Designing a minibinder for thiamine-phosphate synthase

A methionine sits at the heart of this site on bacterial thiamine-phosphate synthase, in a hydrophobic patch edged with charged side chains. The binder modelled against it has 69 residues. Nothing here is measured: every structure and every outcome is a computed prediction.

Target sequence: MSLRQGLYLVLTEPRDGYERVCEWAVKAGLPCVQLRYKGHDEREHLVLAHKLRNITAGTDTLFIVNDRPDIALMSGADGLHLGQDDLPAAEARRLIGPELLLGLSTHNLDQVRAANDAPVDYIGFGPLYATNSKACADPVLGPAAIKAAHAMSRHPIVAIGGLNPERIVQLGNYAHNVAVIRAVCDAPEPLIAMQRMHAAYLALLHDRTK

Starting binder: MAETMSDLLRELAELHPGLRIRPPDESPEEFAERFGPPEEFRQVPPREEPTEEDFELLDRFEAVMRALA

Backbone model:
């Protein structure tokens, strides 16, 4: 299986609830949805992953679990996404096998270069803009950094961090996907917001000959 | 004796035979016999809600992963 181009939706405490926004992501035909659960109840985490996996079942929308290879496996997820402080990618790949998608967050060009030798299918690259979505100390890279990451990476890139409709069109065609959290999760109309951003980025990629 | 990821992965595959989970001691050929060719592969979601057996495995996975991190 492979990750389609377009909007990469990350669900973290969405205002309209995980299940409803996931249903809208399927309706919008998004390439994937990632569950990024930040609560402290591991049983609740698994139950939620199971529910979202069943919403994506029979659809072209892939379901990705953040941080937890055990929950990814037990929920029947399509993939796993890891940060720099999570289980090392080699260990996670051994656990989840060769067929599930594995993504790895990167926050600078040294990490992008290191990821070229990691057993992953894609990398995240960010934060490109300032954002409140992740409680982390990673420096803001600025949108121009995506070009250098694109030139260096052997893997498809998911651009992330403070993205919105205006910023997405400023990236150029240097990413396979653009990821958002708050731009959809806090949107007054999440379905319209995700449809708009997905279409805008696909249109940008279609114009890559310019 | 401490549990390994391989032990837990084997138990998970036995508990959920419909999930495409390959234990480390199963060959790719044996795995393909259970599930067919990988190019059309997508995980089949669990049909039932998680059970107490699932939650017990989750706790054990968490313990082993914490020891690796």
């Amino acid at each position: 299986m492979s990750l389609r181009q377009g909007l990469y939706l990350v669900l973290t405490e969405p205002r309209d609830g995980y299940e409803r926004v996931c249903e809208w992501a399927v309706k919008a035909g998004l390439p994937c949805v990632q569950l990024r659960y930040k609560g402290h109840d591991e049983r609740e985490h698994l139950v939620l992953a199971h529910k979202l996996r069943n919403i994506t079942a029979g659809t072209d929308t892939l379901f990705i679990v953040n941080d937890r290879p055990d929950i990814a496996l037990m929920s029947g997820a399509d993939g796993l996404h890891l940060g720099q402080d999570d289980l090392p990618a080699a260990e996670a790949r051994r656990l989840i096998g060769p067929e599930l998608l594995l993504g790895l967050s990167t926050h600078n060009l040294d990490q992008v270069r290191a990821a070229n030798d990691a057993p992953v299918d894609y990398i995240g690259f960010g934060p490109l803009y300032a954002t409140n979505s992740k409680a982390c100390a990673d420096p803001v890279l600025g949108p121009a950094a995506i070009k250098a990451a694109h030139a260096m990476s052997r893997h498809p890139i998911v651009a992330i961090g403070g993205l919105n409709p205006e910023r997405i069109v400023q990236l150029g065609n240097y990413a396979h996907n653009v990821a958002v959290i708050r731009a959809v999760c806090d949107a007054p109309e999440p379905l319209i917001a995700m449809q708009r951003m997905h279409a805008a980025y696909l249109a940008l990629l279609h114009d890559r000959t310019k | 004796m401490a549990e390994t990821m391989s032990d837990l992965l084997r138990e998970l595959a036995e508990l959920h035979p419909g999930l495409r989970i390959r234990p480390p001691d199963e060959s790719p050929e044996e795995f393909a016999e259970r599930f067919g060719p990988p190019e059309e592969f997508r995980q089949v979601p669990p049909r039932e809600e998680p059970t107490e057996e699932d939650f017990e495995l989750l706790d054990r996975f968490e313990a082993v992963m914490r020891a690796l991190a």

That methionine is target M74. Binder helices 1 and 4 lie against it, while helix 3 and the following loop reach toward target D78, R53 and H50. Each trial makes one or two swaps in the parent sequence, meaning the best binder so far, and only an improvement is carried forward.

Trial 1 makes the swap L9M in helix 1, where the leucine grazes target L73 and L95. Against the parent sequence, predicted binding is judged equivalent. The methionine settles onto both leucines, but the closer fit apparently adds little.

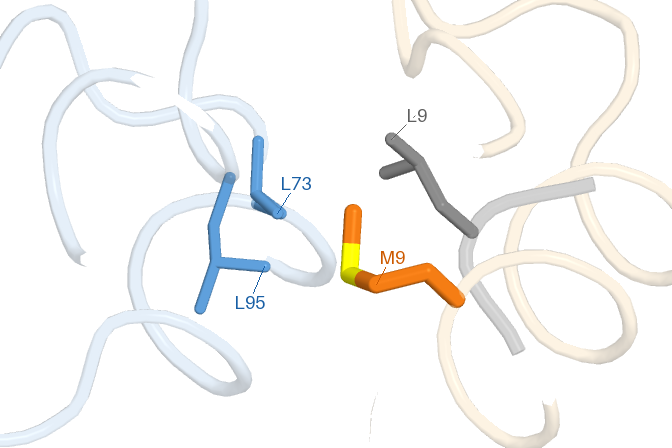
L9M beside target L73 and L95, with the old side chain gray, the new one orange and target residues blue. Dashes in these pictures mark polar contacts in a single prediction; the text follows the consensus of the predictions, so the two can differ.

Trial 2 pairs L57Y and D59P in helix 4. The leucine brushes target M74, and the aspartate forms a salt bridge with target R43. This sequence is predicted to bind with unchanged tightness. The tyrosine remains peripheral and the proline gives up the bridge, which suggests that this charge pair is dispensable.

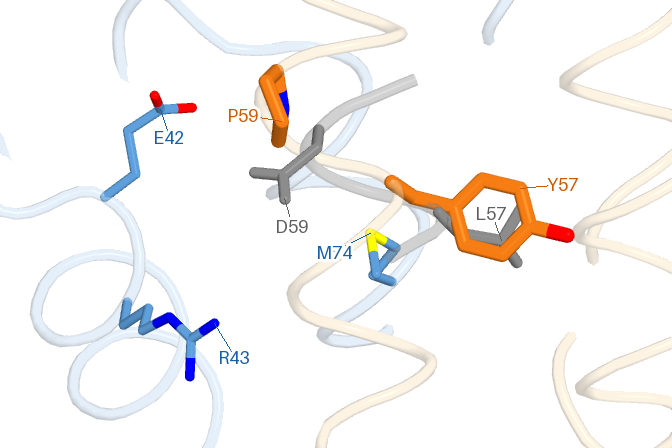
D59P and L57Y with target E42, R43 and M74.

Trial 3, L19I, changes a loop leucine resting on target M74. In modelled binding, the variant is unchanged. The isoleucine only skims target L73, M74 and G76, so snug packing here seems optional.

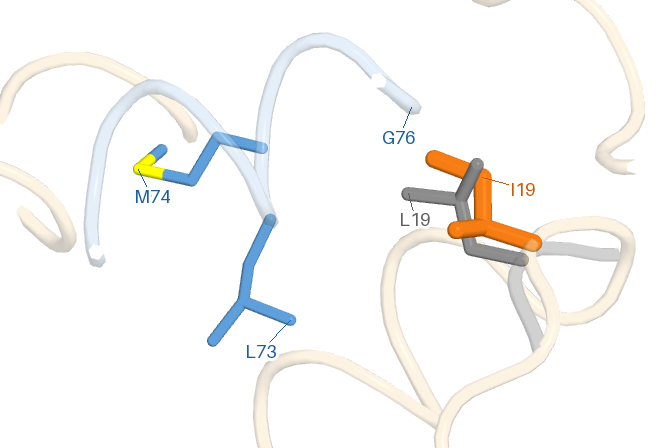
L19I near target L73, M74 and G76.

Trial 4 combines E49I, at a loop position just reaching target H50, with F61L, where a helix 4 ring lies against target D70. The pair has a neutral influence on predicted binding. The isoleucine stays marginal, while the leucine meets target D70 and M74, apparently an adequate substitute for the ring.

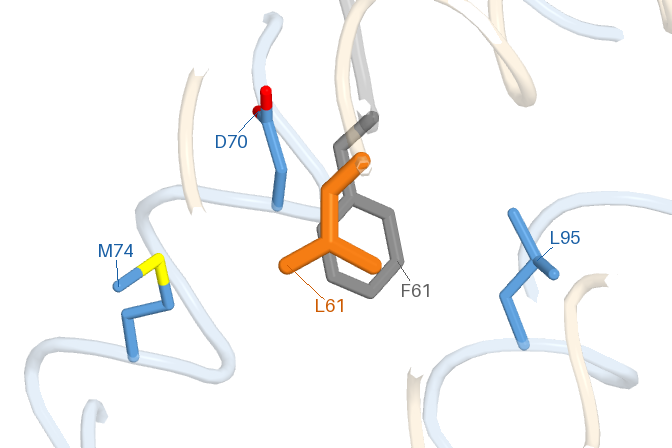
F61L with target D70, M74 and L95.

Trial 5 is I21F, at a loop residue leaning on target L73. Computed binding comes out level with the parent sequence. The phenylalanine covers the same leucine, so there seems to be room for it. Nearby, binder R20 loses its salt bridge to target E99 as binder F31 comes against that glutamate.

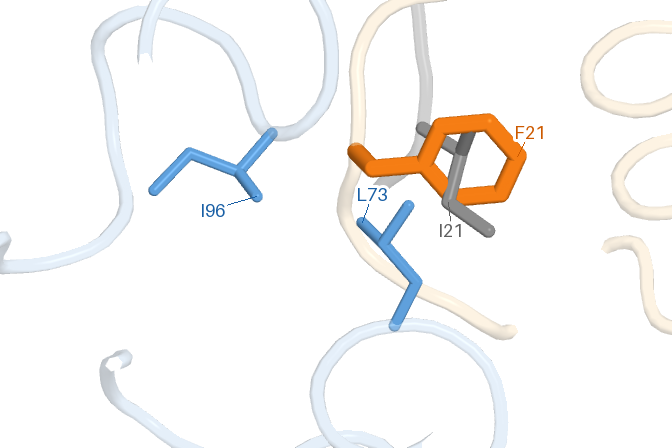
I21F beside target L73 and I96.

Trial 6, E49R, reverses the charge of the loop glutamate that brushes target H50. The sequence is expected to bind about as tightly as before. The arginine is equally aloof, probably too peripheral for its charge to matter.

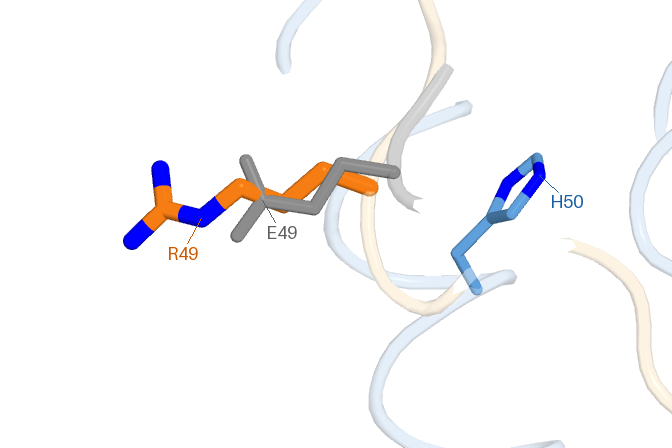
E49R near target H50.

Trial 7 puts D54R and L58Y into helix 4. The aspartate contacts target M74, and the leucine nestles among target E42, L46, D70, I71 and M74. Predicted binding is severely impaired. The binder can no longer be placed reliably, so there are no new contacts to interpret. Tyrosine may be too large for the leucine's niche, though the charge reversal could also be responsible.

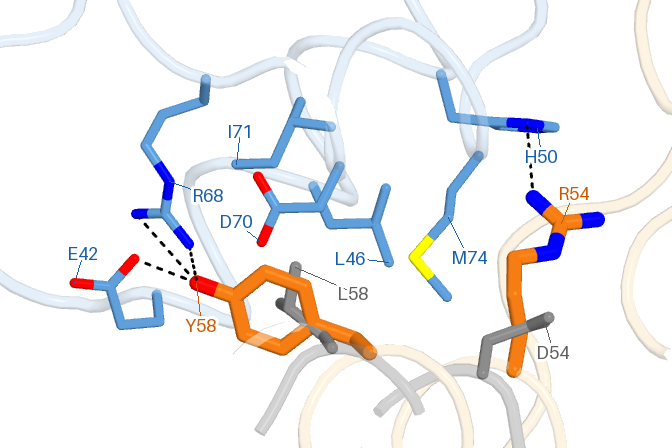
L58Y and D54R with target E42, L46, H50, R68, D70, I71 and M74.

Trial 8 joins R42T to P50W. The helix 3 arginine bridges to target D78 and hydrogen-bonds to the backbone of target T59 and T61; the loop proline sits on target L46, V47 and H50. Together the swaps disfavor predicted binding. The threonine finds no stable partner, while the tryptophan keeps the proline's neighbors and adds target M74. Lost polar contacts, added bulk or both could be the cause.

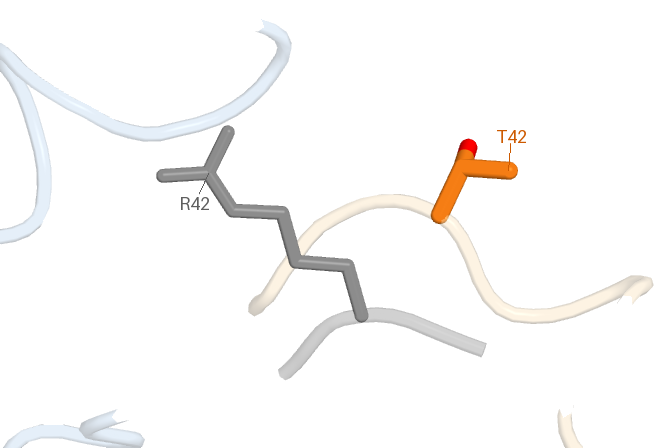
R42T, with the old binder laid onto the new pose and no target residue close enough to draw.

Trial 9 tries L12V with E49R. The helix 1 leucine spans target L73 and M74, while the glutamate hardly reaches target H50. Modelled binding is judged worse than for the parent sequence. The valine retains only target M74, and the arginine makes no lasting contact. Since E49R alone is neutral, the shortened side chain at binder position 12 is the likely culprit.

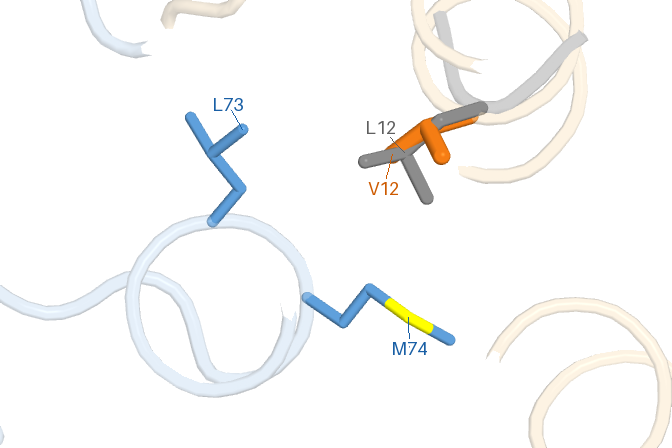
L12V beside target L73 and M74.

Trial 10, L57A, trims the helix 4 leucine at the edge of target M74. The sequence is predicted to bind more loosely. Alanine makes the same glancing contact, and the losses elsewhere also appear in the neutral trial 2, so the contacts don't explain this result.

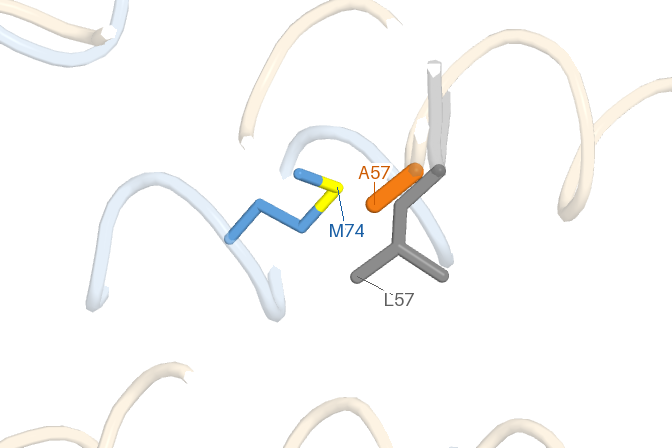
L57A near target M74.

Trial 11 combines P46V and E62L. The loop proline lies on target H50 and S75, and the helix 4 glutamate presses against target E42, another acid. In predicted binding, the variant is improved, and it becomes the parent sequence. The valine merely brushes target N54, while the leucine lies against target E42 and R68. Relief of charge repulsion is a plausible reason, but the loop's contacts also rearrange, and neither swap is tested alone.

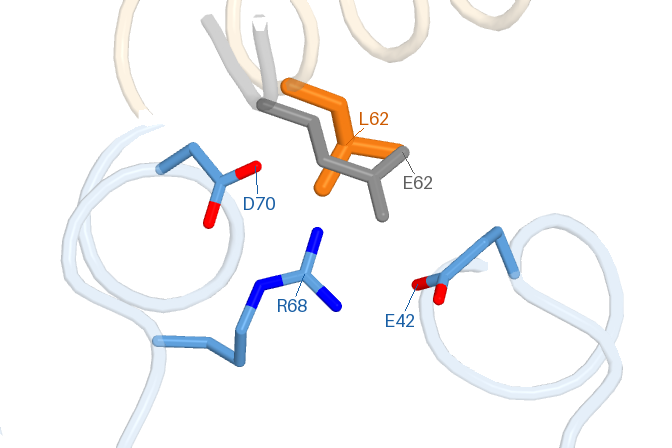
E62L with target E42, R68 and D70.

Trial 12 makes R42L and F55W. The arginine pairs with target D78 but sits near the like-charged target R53; the helix 4 phenylalanine covers target R43, L46 and V47. The computed effect on binding is neutral. The tryptophan covers the same surface, and the leucine only grazes target G58. The salt bridge therefore looks nonessential, unless the swaps offset each other, which cautions against blaming trial 8 on its loss.

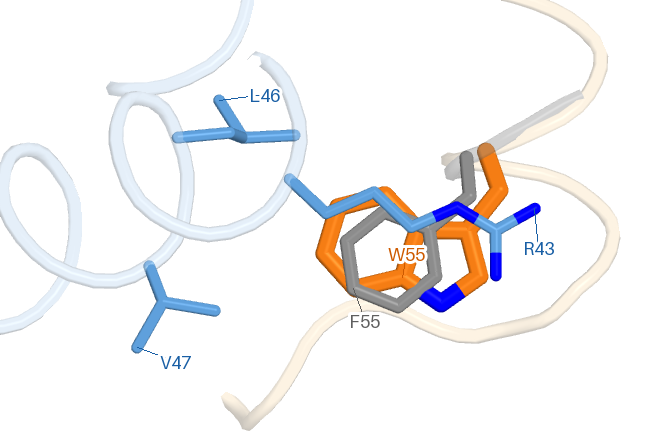
F55W against target R43, L46 and V47.

Trial 13 pairs I21A with M65L. The loop isoleucine rests on target L73, and the helix 4 methionine on target P69 and D70. Predicted binding falls below that of the parent sequence. The leucine keeps the methionine's partners, whereas the alanine loses touch with the target. With phenylalanine tolerated there, binder position 21 may need bulk, although M65L could share the blame.

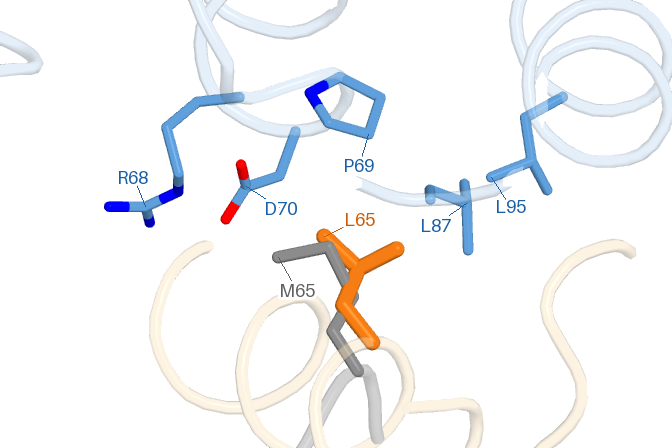
M65L among target R68, P69, D70, L87 and L95.

Trial 14, L12G, removes the helix 1 side chain lying across target L73 and M74. The sequence is expected to bind less tightly. Glycine holds neither residue and may also destabilize the helix. As with valine, the simplest reading is insufficient hydrophobic reach.

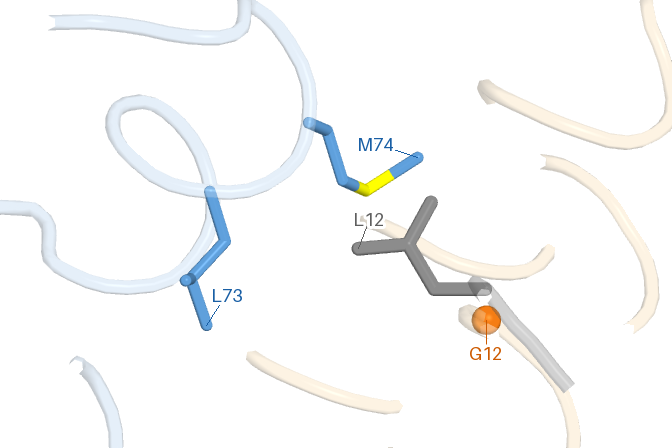
L12G beside target L73 and M74.

Trial 15 is F55L, replacing the ring over target R43, L46 and V47. Modelled binding improves, and this variant becomes the parent sequence. The leucine keeps only target R43, while binder F41 and R42 gain backbone hydrogen bonds to target R53 and G58, respectively. Local contacts alone don't explain the gain; perhaps a side chain smaller than phenylalanine or tryptophan lets the whole binder seat better.

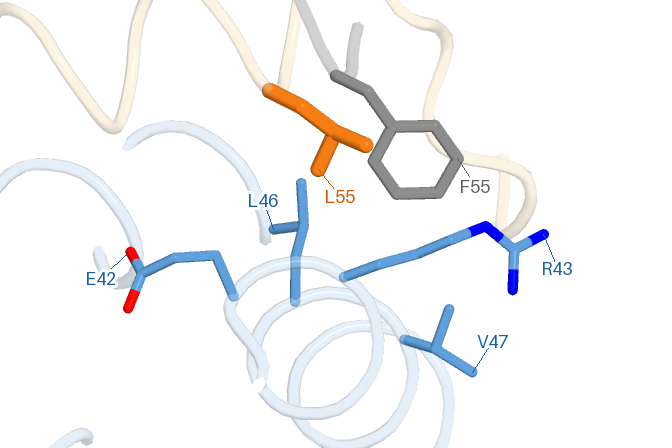
F55L with target E42, R43, L46 and V47.

Trial 16 combines E48P with L55F. The loop glutamate contacts target H50 and K51 and hydrogen-bonds to target N54; the leucine rests on target R43. The swaps are predicted to disfavor binding. The proline retains just a backbone hydrogen bond to target H50, and the ring regains target L46 and V47. Undoing F55L probably costs something, so the proline's share is uncertain.

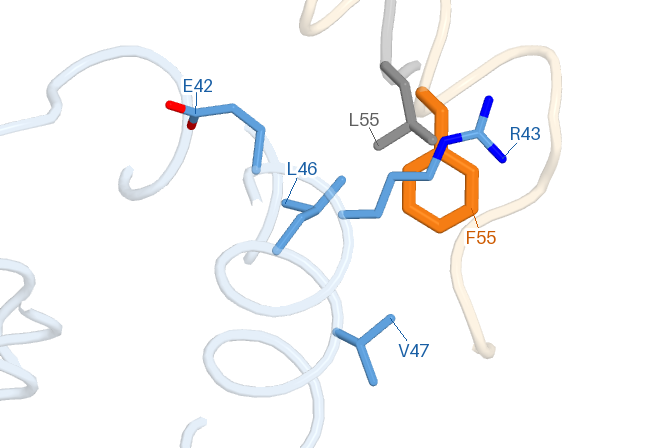
L55F with target E42, R43, L46 and V47.

Trial 17, L58A, shortens the helix 4 leucine lodged among target L46, D70, I71 and M74. Computed binding is judged worse than for the parent sequence. The alanine makes only faint contact with target E42, R68, D70 and M74, presumably leaving the hydrophobic niche underfilled.

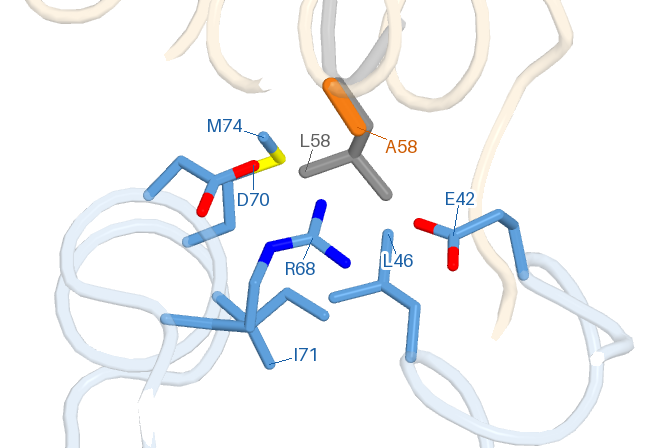
L58A among target E42, L46, R68, D70, I71 and M74.

The best design is the one from trial 15, carrying P46V, F55L and E62L. It is predicted to bind far better than the starting binder, with a confidently modelled interface.

Final binder: MAETMSDLLRELAELHPGLRIRPPDESPEEFAERFGPPEEFRQVPVREEPTEEDLELLDRFLAVMRALA

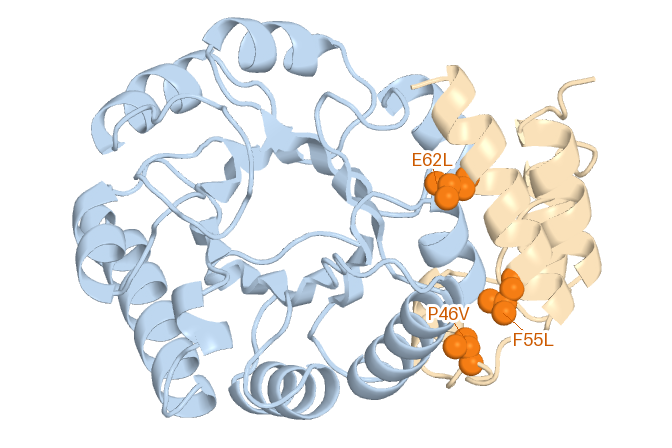
The final complex, with the target pale blue, the binder pale orange and side chains that differ from the start as orange spheres.

The predictions favor well-fitted hydrophobic cover around target M74. Binder L58 fills the niche beside it, binder L12 spans target L73 and M74, and a substantial nonpolar residue at binder position 21, isoleucine or phenylalanine, covers target L73. Leucine also does better than alanine at binder position 57, and better than phenylalanine at 55, despite touching less surface than the ring. Near target E42, the favored design has leucine in place of glutamate at binder position 62, a gain seen only together with P46V.

Binder helix 3 and the following loop add hydrogen bonds, largely through their backbone, around target H50, R53 and N54. Binder position 49 is permissive, and the salt bridges from binder R42 and D59 appear negotiable. The models argue against shrinking binder L12, L57 or L58, probably against shrinking binder I21, and most strongly against combining tyrosine at binder position 58 with arginine at 54.